Substitutions in a nanobody designed against HypA

The target is the hydrogenase maturation factor HypA from a Chloroflexota bacterium: MHELGIAQEMLKVALEYATKNNASHITQFSVAMSAAADESEESLKFHFEHVTRGTIAEGARVDITRVPVPVKCLECGNDFEWTPELIACPKCASPRIRALPQDEFKLTSIEVE

The starting binder is a nanobody (VHH): QVQLVETGGGLVQPGGSLKLSCAASGSTFSINSMGWYRQAPGKQRELVATMTSDGLIISEDSVKGRFTISRDNAKNTVYLQMNSLKPEDTAVYYCNAFVLGRPSEDYWGQGTQVTVSS

Predicted structure:
Amino acid sequence: MHELGIAQEMLKVALEYATKNNASHITQFSVAMSAAADESEESLKFHFEHVTRGTIAEGARVDITRVPVPVKCLECGNDFEWTPELIACPKCASPRIRALPQDEFKLTSIEVE
Amino acid sequence: QVQLVETGGGLVQPGGSLKLSCAASGSTFSINSMGWYRQAPGKQRELVATMTSDGLIISEDSVKGRFTISRDNAKNTVYLQMNSLKPEDTAVYYCNAFVLGRPSEDYWGQGTQVTVSS
């Protein structure tokens, strides 16, 4: 999945909802990005600036939050949140963990005026 | 048909908090979004915050950081937590449910008065 295509799809969705609500501008996008995602936050912000030009979202802030990956420990069954700094289950110290389903990128909110 | 019942309005002092609740009943499986609008005396009804069925929040920039929309899907209920209330937040707050269709339809609650005054 490429950052440009992600930004284009999020803009499309945001414009549809902003127009439905008669907004004059979109002032902010808030995006959740998986802690496991390899993509660059800076690259995503760069592509947002490009695709928003000439739209009611031009100049909008882009707030990106890295969100932990939901995981299950295969040894003790503990459910916990994984980040790259965590090397093992916090309950039993096993490194055998399984990632649970998670969107790699999600538009969580837009702010409008 | 969708019926909406709002609760939680009232009189508060500046800086106070209120939590609004809106319960939907009827044909709720077709609701595409639920949220809150408000209308102050002499002004047009304006968006406060709405949440789509897949969880996207659309909110007015002026309430950012002060108001939080949330929902309980099992109860078909949407909430508006209003913190740091200001006199300019004084309005009738209306719950809205948007049903996508041919034609799409908006359903409105009766409104609940929020008054922020010293």

The site on HypA has a helical part, with Val13, Tyr17, Lys20 and Asn21, and a strand part, with Thr27, Gln28, Arg61 and the stretch from Lys106 to Glu113. The nanobody meets it with its CDR2 and CDR3 loops and some framework residues. Numbering is sequential along each chain and follows no antibody scheme.

All structures and binding effects described here are computed, and none has been measured. Each round makes one substitution in the current lead, the best design so far, and is compared with it. The starting nanobody is the first lead.

Round 1. What does D54Q, in the binder's CDR2, do to binding? Prediction: The variant is expected to bind much more weakly, and it is set aside. Asp54 only grazes the target's Lys106, yet with glutamine the nanobody has no reliable modelled pose. So small a contact does not explain the loss. Aspartate often stabilizes tight turns, so it may help shape the loop, or its negative charge may matter near the lysine.

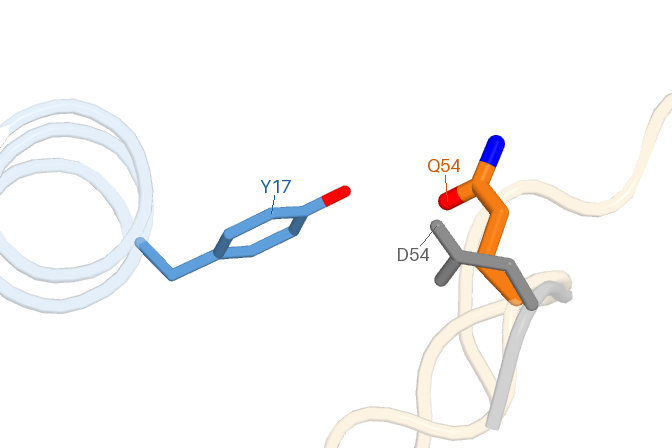
D54Q is shown near the target's Tyr17, with the old side chain in gray, the new one in orange and target residues in blue. Dashes in these pictures mark polar contacts in a single prediction; the text counts only contacts that most of the models share.

Round 2. How does the isomer swap I58L in CDR2 fare? Prediction: Modelled binding stays about the same, and the lead keeps Ile58. Isoleucine lies against the target's Tyr17, Ile110 and Val112, bridging helix and strand. Leucine holds these contacts and also reaches Ala18 and Asn21, while the binder's Thr50 and Met51 gain hydrogen bonds to Tyr17. Either aliphatic side chain seems to suit this largely hydrophobic patch, and the added contacts bring no clear benefit.

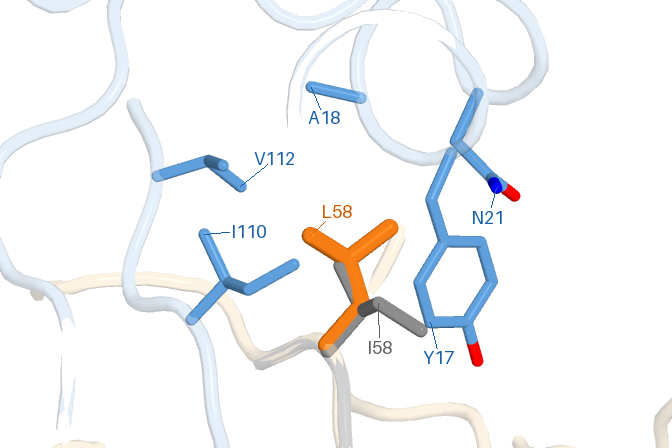
I58L is shown with the target's Tyr17, Ala18, Asn21, Ile110 and Val112.

Round 3. What follows from T52S, which removes a methyl group in CDR2? Prediction: The nanobody is predicted to bind more weakly, so Thr52 stays. Threonine rests against the target's Tyr17, whereas the serine variant cannot be placed with confidence. Both residues carry a hydroxyl, which suggests that the methyl group matters, either by covering the aromatic ring or by steadying the loop.

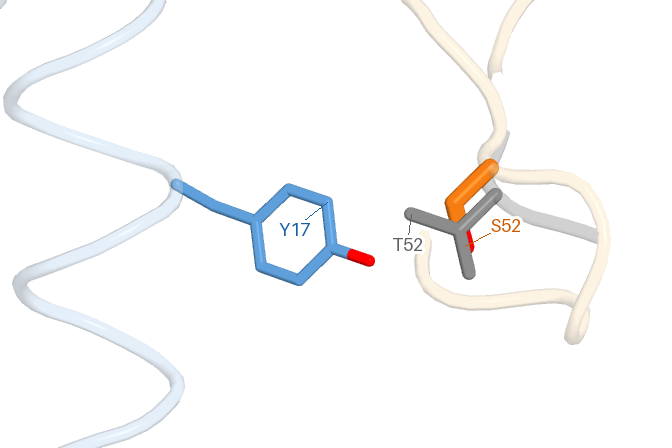
T52S is shown beside the target's Tyr17.

Round 4. What is the effect of S59A, which removes a hydroxyl in CDR2? Prediction: This variant is predicted to bind more tightly and becomes the current lead. Ser59 makes backbone hydrogen bonds with the target's Ile110 and Val112, and its side chain hydrogen-bonds to Glu111. Alanine keeps the backbone pairing and gives up the bond to Glu111. That bond appears dispensable, perhaps because water serves an exposed glutamate just as well, but the contacts do not explain the gain.

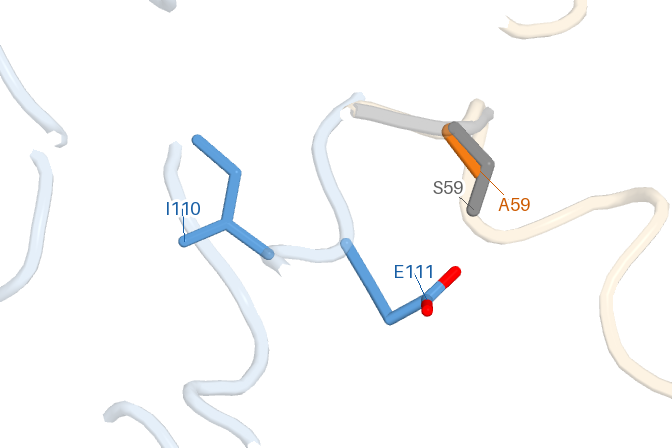
S59A is shown with the target's Ile110 and Glu111.

Round 5. How does binding respond to L56I in CDR2? Prediction: Computed binding is far weaker, and the lead retains Leu56. Leucine nestles between Tyr17 on the target's helix and Leu107, Thr108 and Ser109 on its strand. With isoleucine, no dependable pose emerges. The two are equal in size and similarly hydrophobic, so shape is the likely issue: isoleucine branches right next to the backbone, and leucine one carbon farther out.

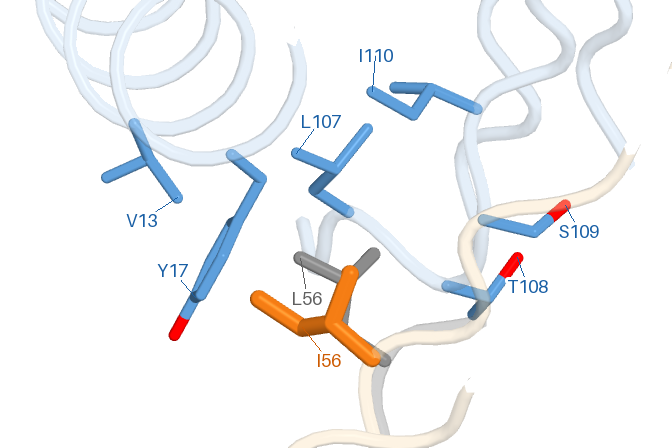
L56I is shown with the target's Val13, Tyr17 and Leu107 through Ile110.

Round 6. What happens with threonine at the same binder position, L56T? Prediction: It is expected to bind much more weakly than the current lead and is dropped. The modelled complex is too uncertain to show what replaces leucine's contacts with the target's Tyr17 and neighbouring strand. Threonine branches early, as isoleucine does, and is also shorter and more polar, so it probably fills this space poorly.

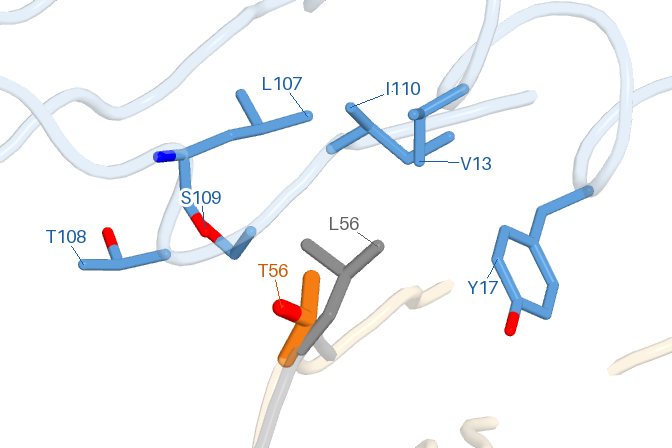
L56T, overlaid on the lead's pose, is shown with the target's Val13, Tyr17 and Leu107 through Ile110.

Round 7. And what of the unbranched serine, L56S? Prediction: A large loss of binding is computed here too, leaving the lead unchanged. The variant has no trustworthy placement on HypA. Serine is unbranched, so early branching cannot be the whole explanation at this position. It probably lacks the nonpolar reach that lets leucine touch both Tyr17 and Leu107 of the target.

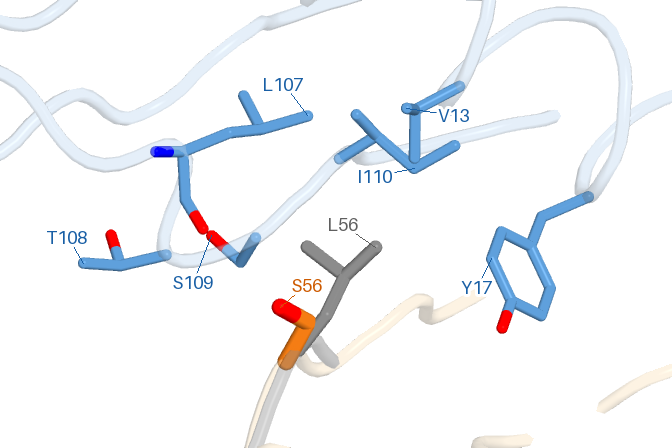
L56S, overlaid on the lead's pose, is shown with the target's Val13, Tyr17 and Leu107 through Ile110.

Round 8. What does an aromatic ring do in CDR2, through I58F? Prediction: The variant is predicted to bind more weakly, and Ile58 remains. Phenylalanine still touches the target's Tyr17 and Ile110 but loses the contact with Val112 that both isoleucine and leucine make. A broad, flat ring seems to fit between helix and strand less well than a branched aliphatic chain.

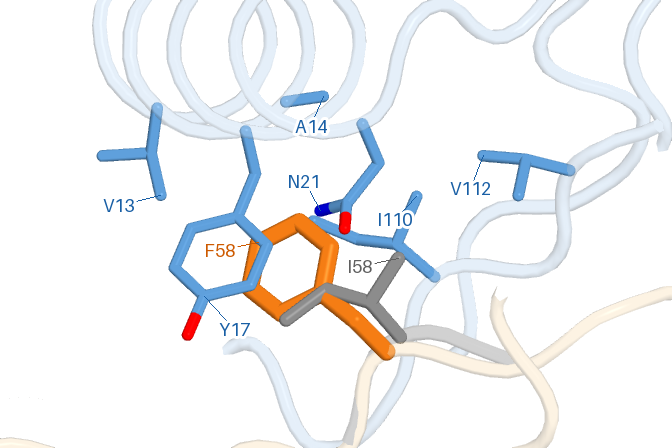
I58F is shown with the target's Val13, Ala14, Tyr17, Asn21, Ile110 and Val112.

Round 9. How does D54W, in CDR2, compare with the current lead? Prediction: Much weaker binding is expected, and the substitution is discarded. Aspartate's faint contact with the target's Lys106 gives way to a complex with no well-defined pose. Glutamine and tryptophan differ greatly, but both are larger than aspartate and uncharged. Their shared outcome suggests a need for its compact shape, its charge or both, which the contacts alone would not reveal.

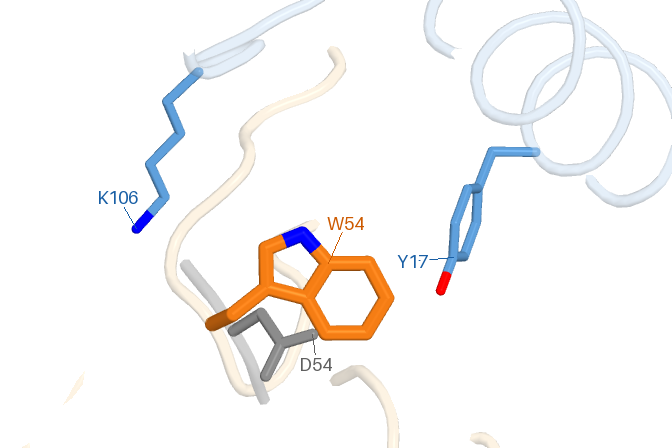
D54W, overlaid on the lead's pose, is shown with the target's Tyr17 and Lys106.

Round 10. What comes of I57Y, also in CDR2? Prediction: The tyrosine variant is predicted to bind more weakly and is not kept. Ile57 pairs its backbone with the target's Thr108 and Ile110 and leans on Ser109. With tyrosine the nanobody adopts a different pose, in which this residue makes a backbone hydrogen bond to the target's Trp82 and lies against Trp82 and Pro84. The large ring may be a poor match for the original strand pairing, and the new arrangement does not compensate.

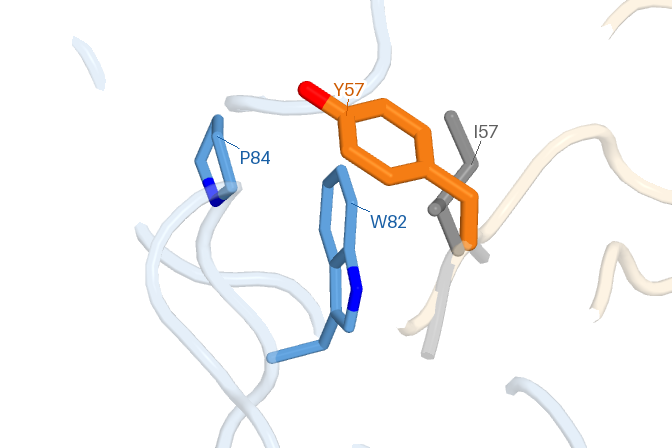
I57Y is shown with the target's Trp82 and Pro84, with the earlier binder overlaid on the variant's pose.

Round 11. What is the effect of adding a negative charge to CDR2 with A59E? Prediction: Modelled binding weakens, so the lead keeps Ala59. Glutamate preserves alanine's backbone hydrogen bonds to the target's Ile110 and Val112, but its side chain now lies against Glu111. Repulsion between the two carboxylates is the likely cost.

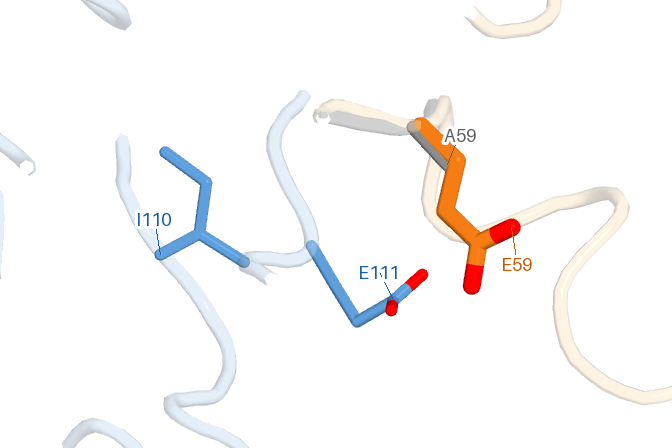
A59E is shown with the target's Ile110 and Glu111.

Round 12. What is the effect of adding a negative charge to CDR3 with F98E? Prediction: Tighter binding is predicted, and this design, carrying Ala59 and Glu98, becomes the current lead. Phe98 simply rests against the target's Lys20. Glutamate maintains that contact and adds a salt bridge, while elsewhere the binder's Asp61 loses its packing against the target's Thr27. The gain probably comes from giving the lysine's positive tip an oppositely charged partner.

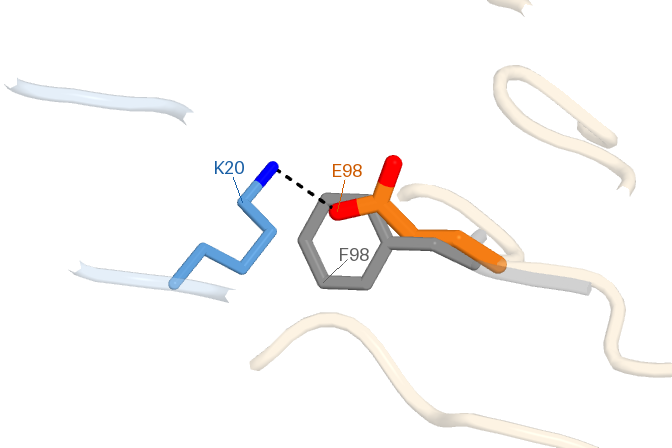
F98E is shown beside the target's Lys20.

Round 13. How does the nanobody respond to trimming a CDR2 side chain with I57V? Prediction: It is expected to bind about as well as before, and Ile57 stays. Valine reproduces the backbone bonds to the target's Thr108 and Ile110 and the contact with Ser109, and the binder's Asp61 settles against Thr27 again. Isoleucine and valine both branch at the beta carbon and favor strands, which may matter more here than isoleucine's extra carbon.

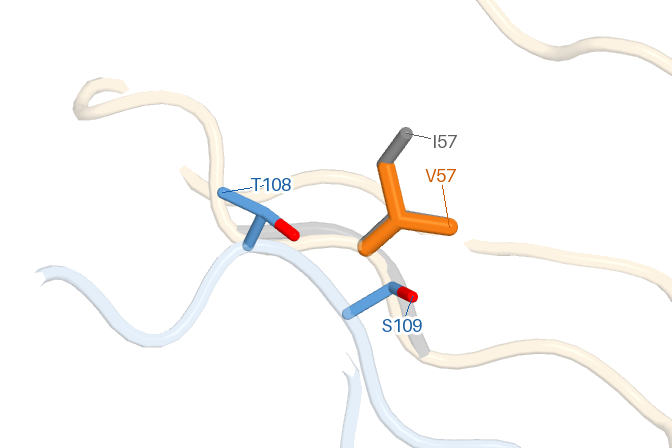
I57V is shown with the target's Thr108 and Ser109.

Round 14. What does L56A do in CDR2? Prediction: The variant is predicted to bind far more weakly, and Leu56 is retained. No convincing pose replaces the one in which leucine spans the target's Tyr17 and Leu107 through Ser109. Alanine adds neither a hydroxyl nor a branch, so the missing hydrophobic bulk is the simplest explanation.

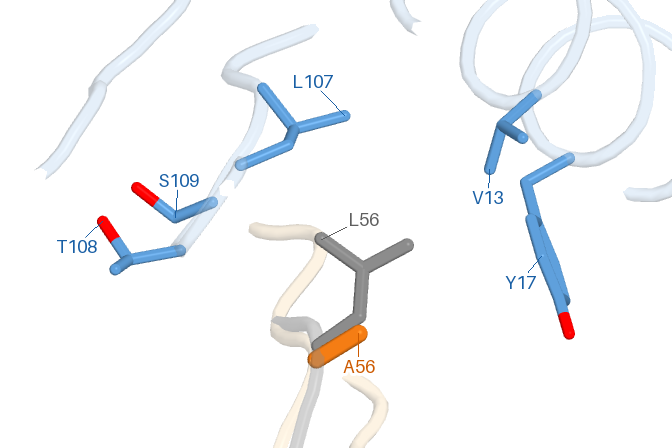
L56A, overlaid on the lead's pose, is shown with the target's Val13, Tyr17 and Leu107 through Ser109.

Round 15. What happens when A59S restores the original CDR2 serine, now alongside Glu98? Prediction: Computed binding is essentially unchanged, and the lead keeps Ala59. The backbone pairing persists, the hydrogen bond to the target's Glu111 returns, and the binder's Asn32 gains one to Tyr17. Alanine's advantage in round 4 does not reappear, so it may depend on the rest of the design. In neither comparison does serine's extra bond bring a predicted gain.

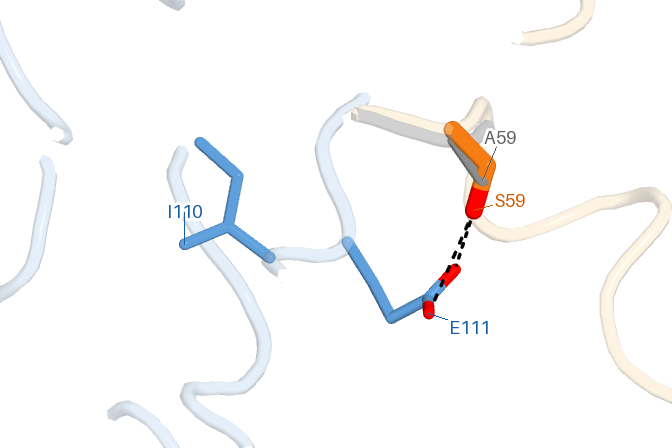
A59S is shown with the target's Ile110 and Glu111.

Round 16. How does a larger CDR2 side chain fare in L56Y? Prediction: Expected binding falls sharply, and the current lead stands. The variant's position on HypA is unresolved. Tyrosine may be too long and rigid for the space leucine occupies between the target's Tyr17 and the strand. Smaller, larger and differently branched replacements all fare poorly, which points to a close fit of shape.

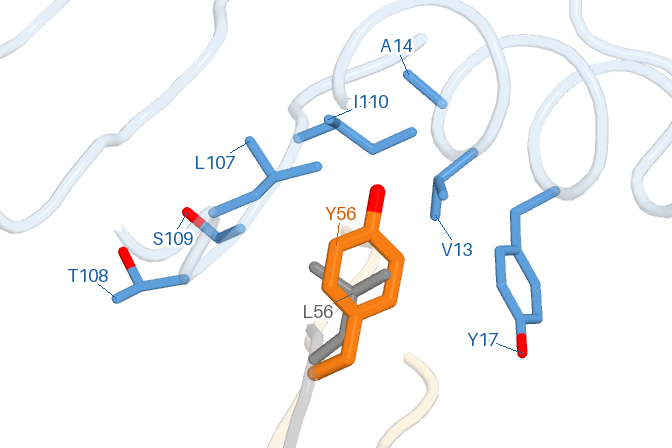
L56Y, overlaid on the lead's pose, is shown with the target's Val13, Ala14, Tyr17 and Leu107 through Ile110.

Round 17. What is the effect of adding a positive charge to CDR2 with A59R? Prediction: The nanobody is predicted to bind more tightly and becomes the current lead. Arginine keeps the backbone bonds to the target's Ile110 and Val112, lies along Glu111 and forms a salt bridge with it. The binder's Asp61 also comes to touch Glu111, while Glu98 loses its packing against Lys20 but retains that salt bridge. Since glutamate at position 59 has the opposite effect, complementary charge is the likely reason for the gain.

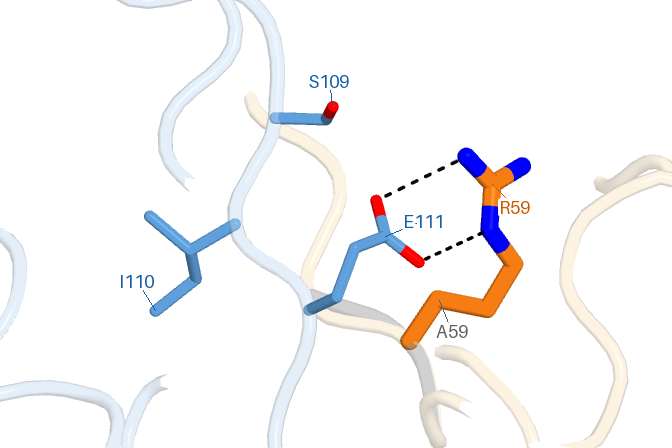
A59R is shown with the target's Ser109, Ile110 and Glu111.

The best design overall is this lead, which differs from the start by S59R and F98E. Its modelled interface is confident, and it is predicted to bind much more tightly than the starting nanobody.

Its sequence is: QVQLVETGGGLVQPGGSLKLSCAASGSTFSINSMGWYRQAPGKQRELVATMTSDGLIIREDSVKGRFTISRDNAKNTVYLQMNSLKPEDTAVYYCNAEVLGRPSEDYWGQGTQVTVSS

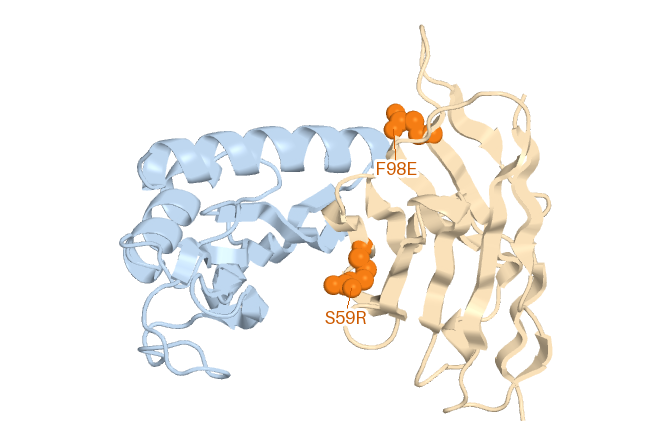
The whole final complex is shown with the target in pale blue, the binder in pale orange and the side chains that differ from the start as orange spheres.

What does this target want from a binder? The predictions favor a CDR2 that pairs with HypA's strand, using the backbone of binder residues 57 and 59 against the target's Thr108, Ile110 and Val112, while nonpolar groups gather around the target's Tyr17. On the binder, that means leucine at 56, threonine at 52, isoleucine or leucine at 58, and isoleucine or valine at 57. Asp54 is also favored, despite its minimal contact.

Around this core, the predictions favor opposite charges: binder Arg59 facing the target's Glu111, and binder Glu98 facing its Lys20. The framework contributes too, with Tyr37 and Leu47 at the target's Asn21, Asp61 at its Thr27, Arg61 and Val112, and Lys64 at its Gln28 and Glu111, though none of these binder residues is varied. The predictions argue against replacing Leu56 or Asp54, trimming Thr52 to serine, putting aromatic rings at 57 or 58, and placing an acidic side chain at 59.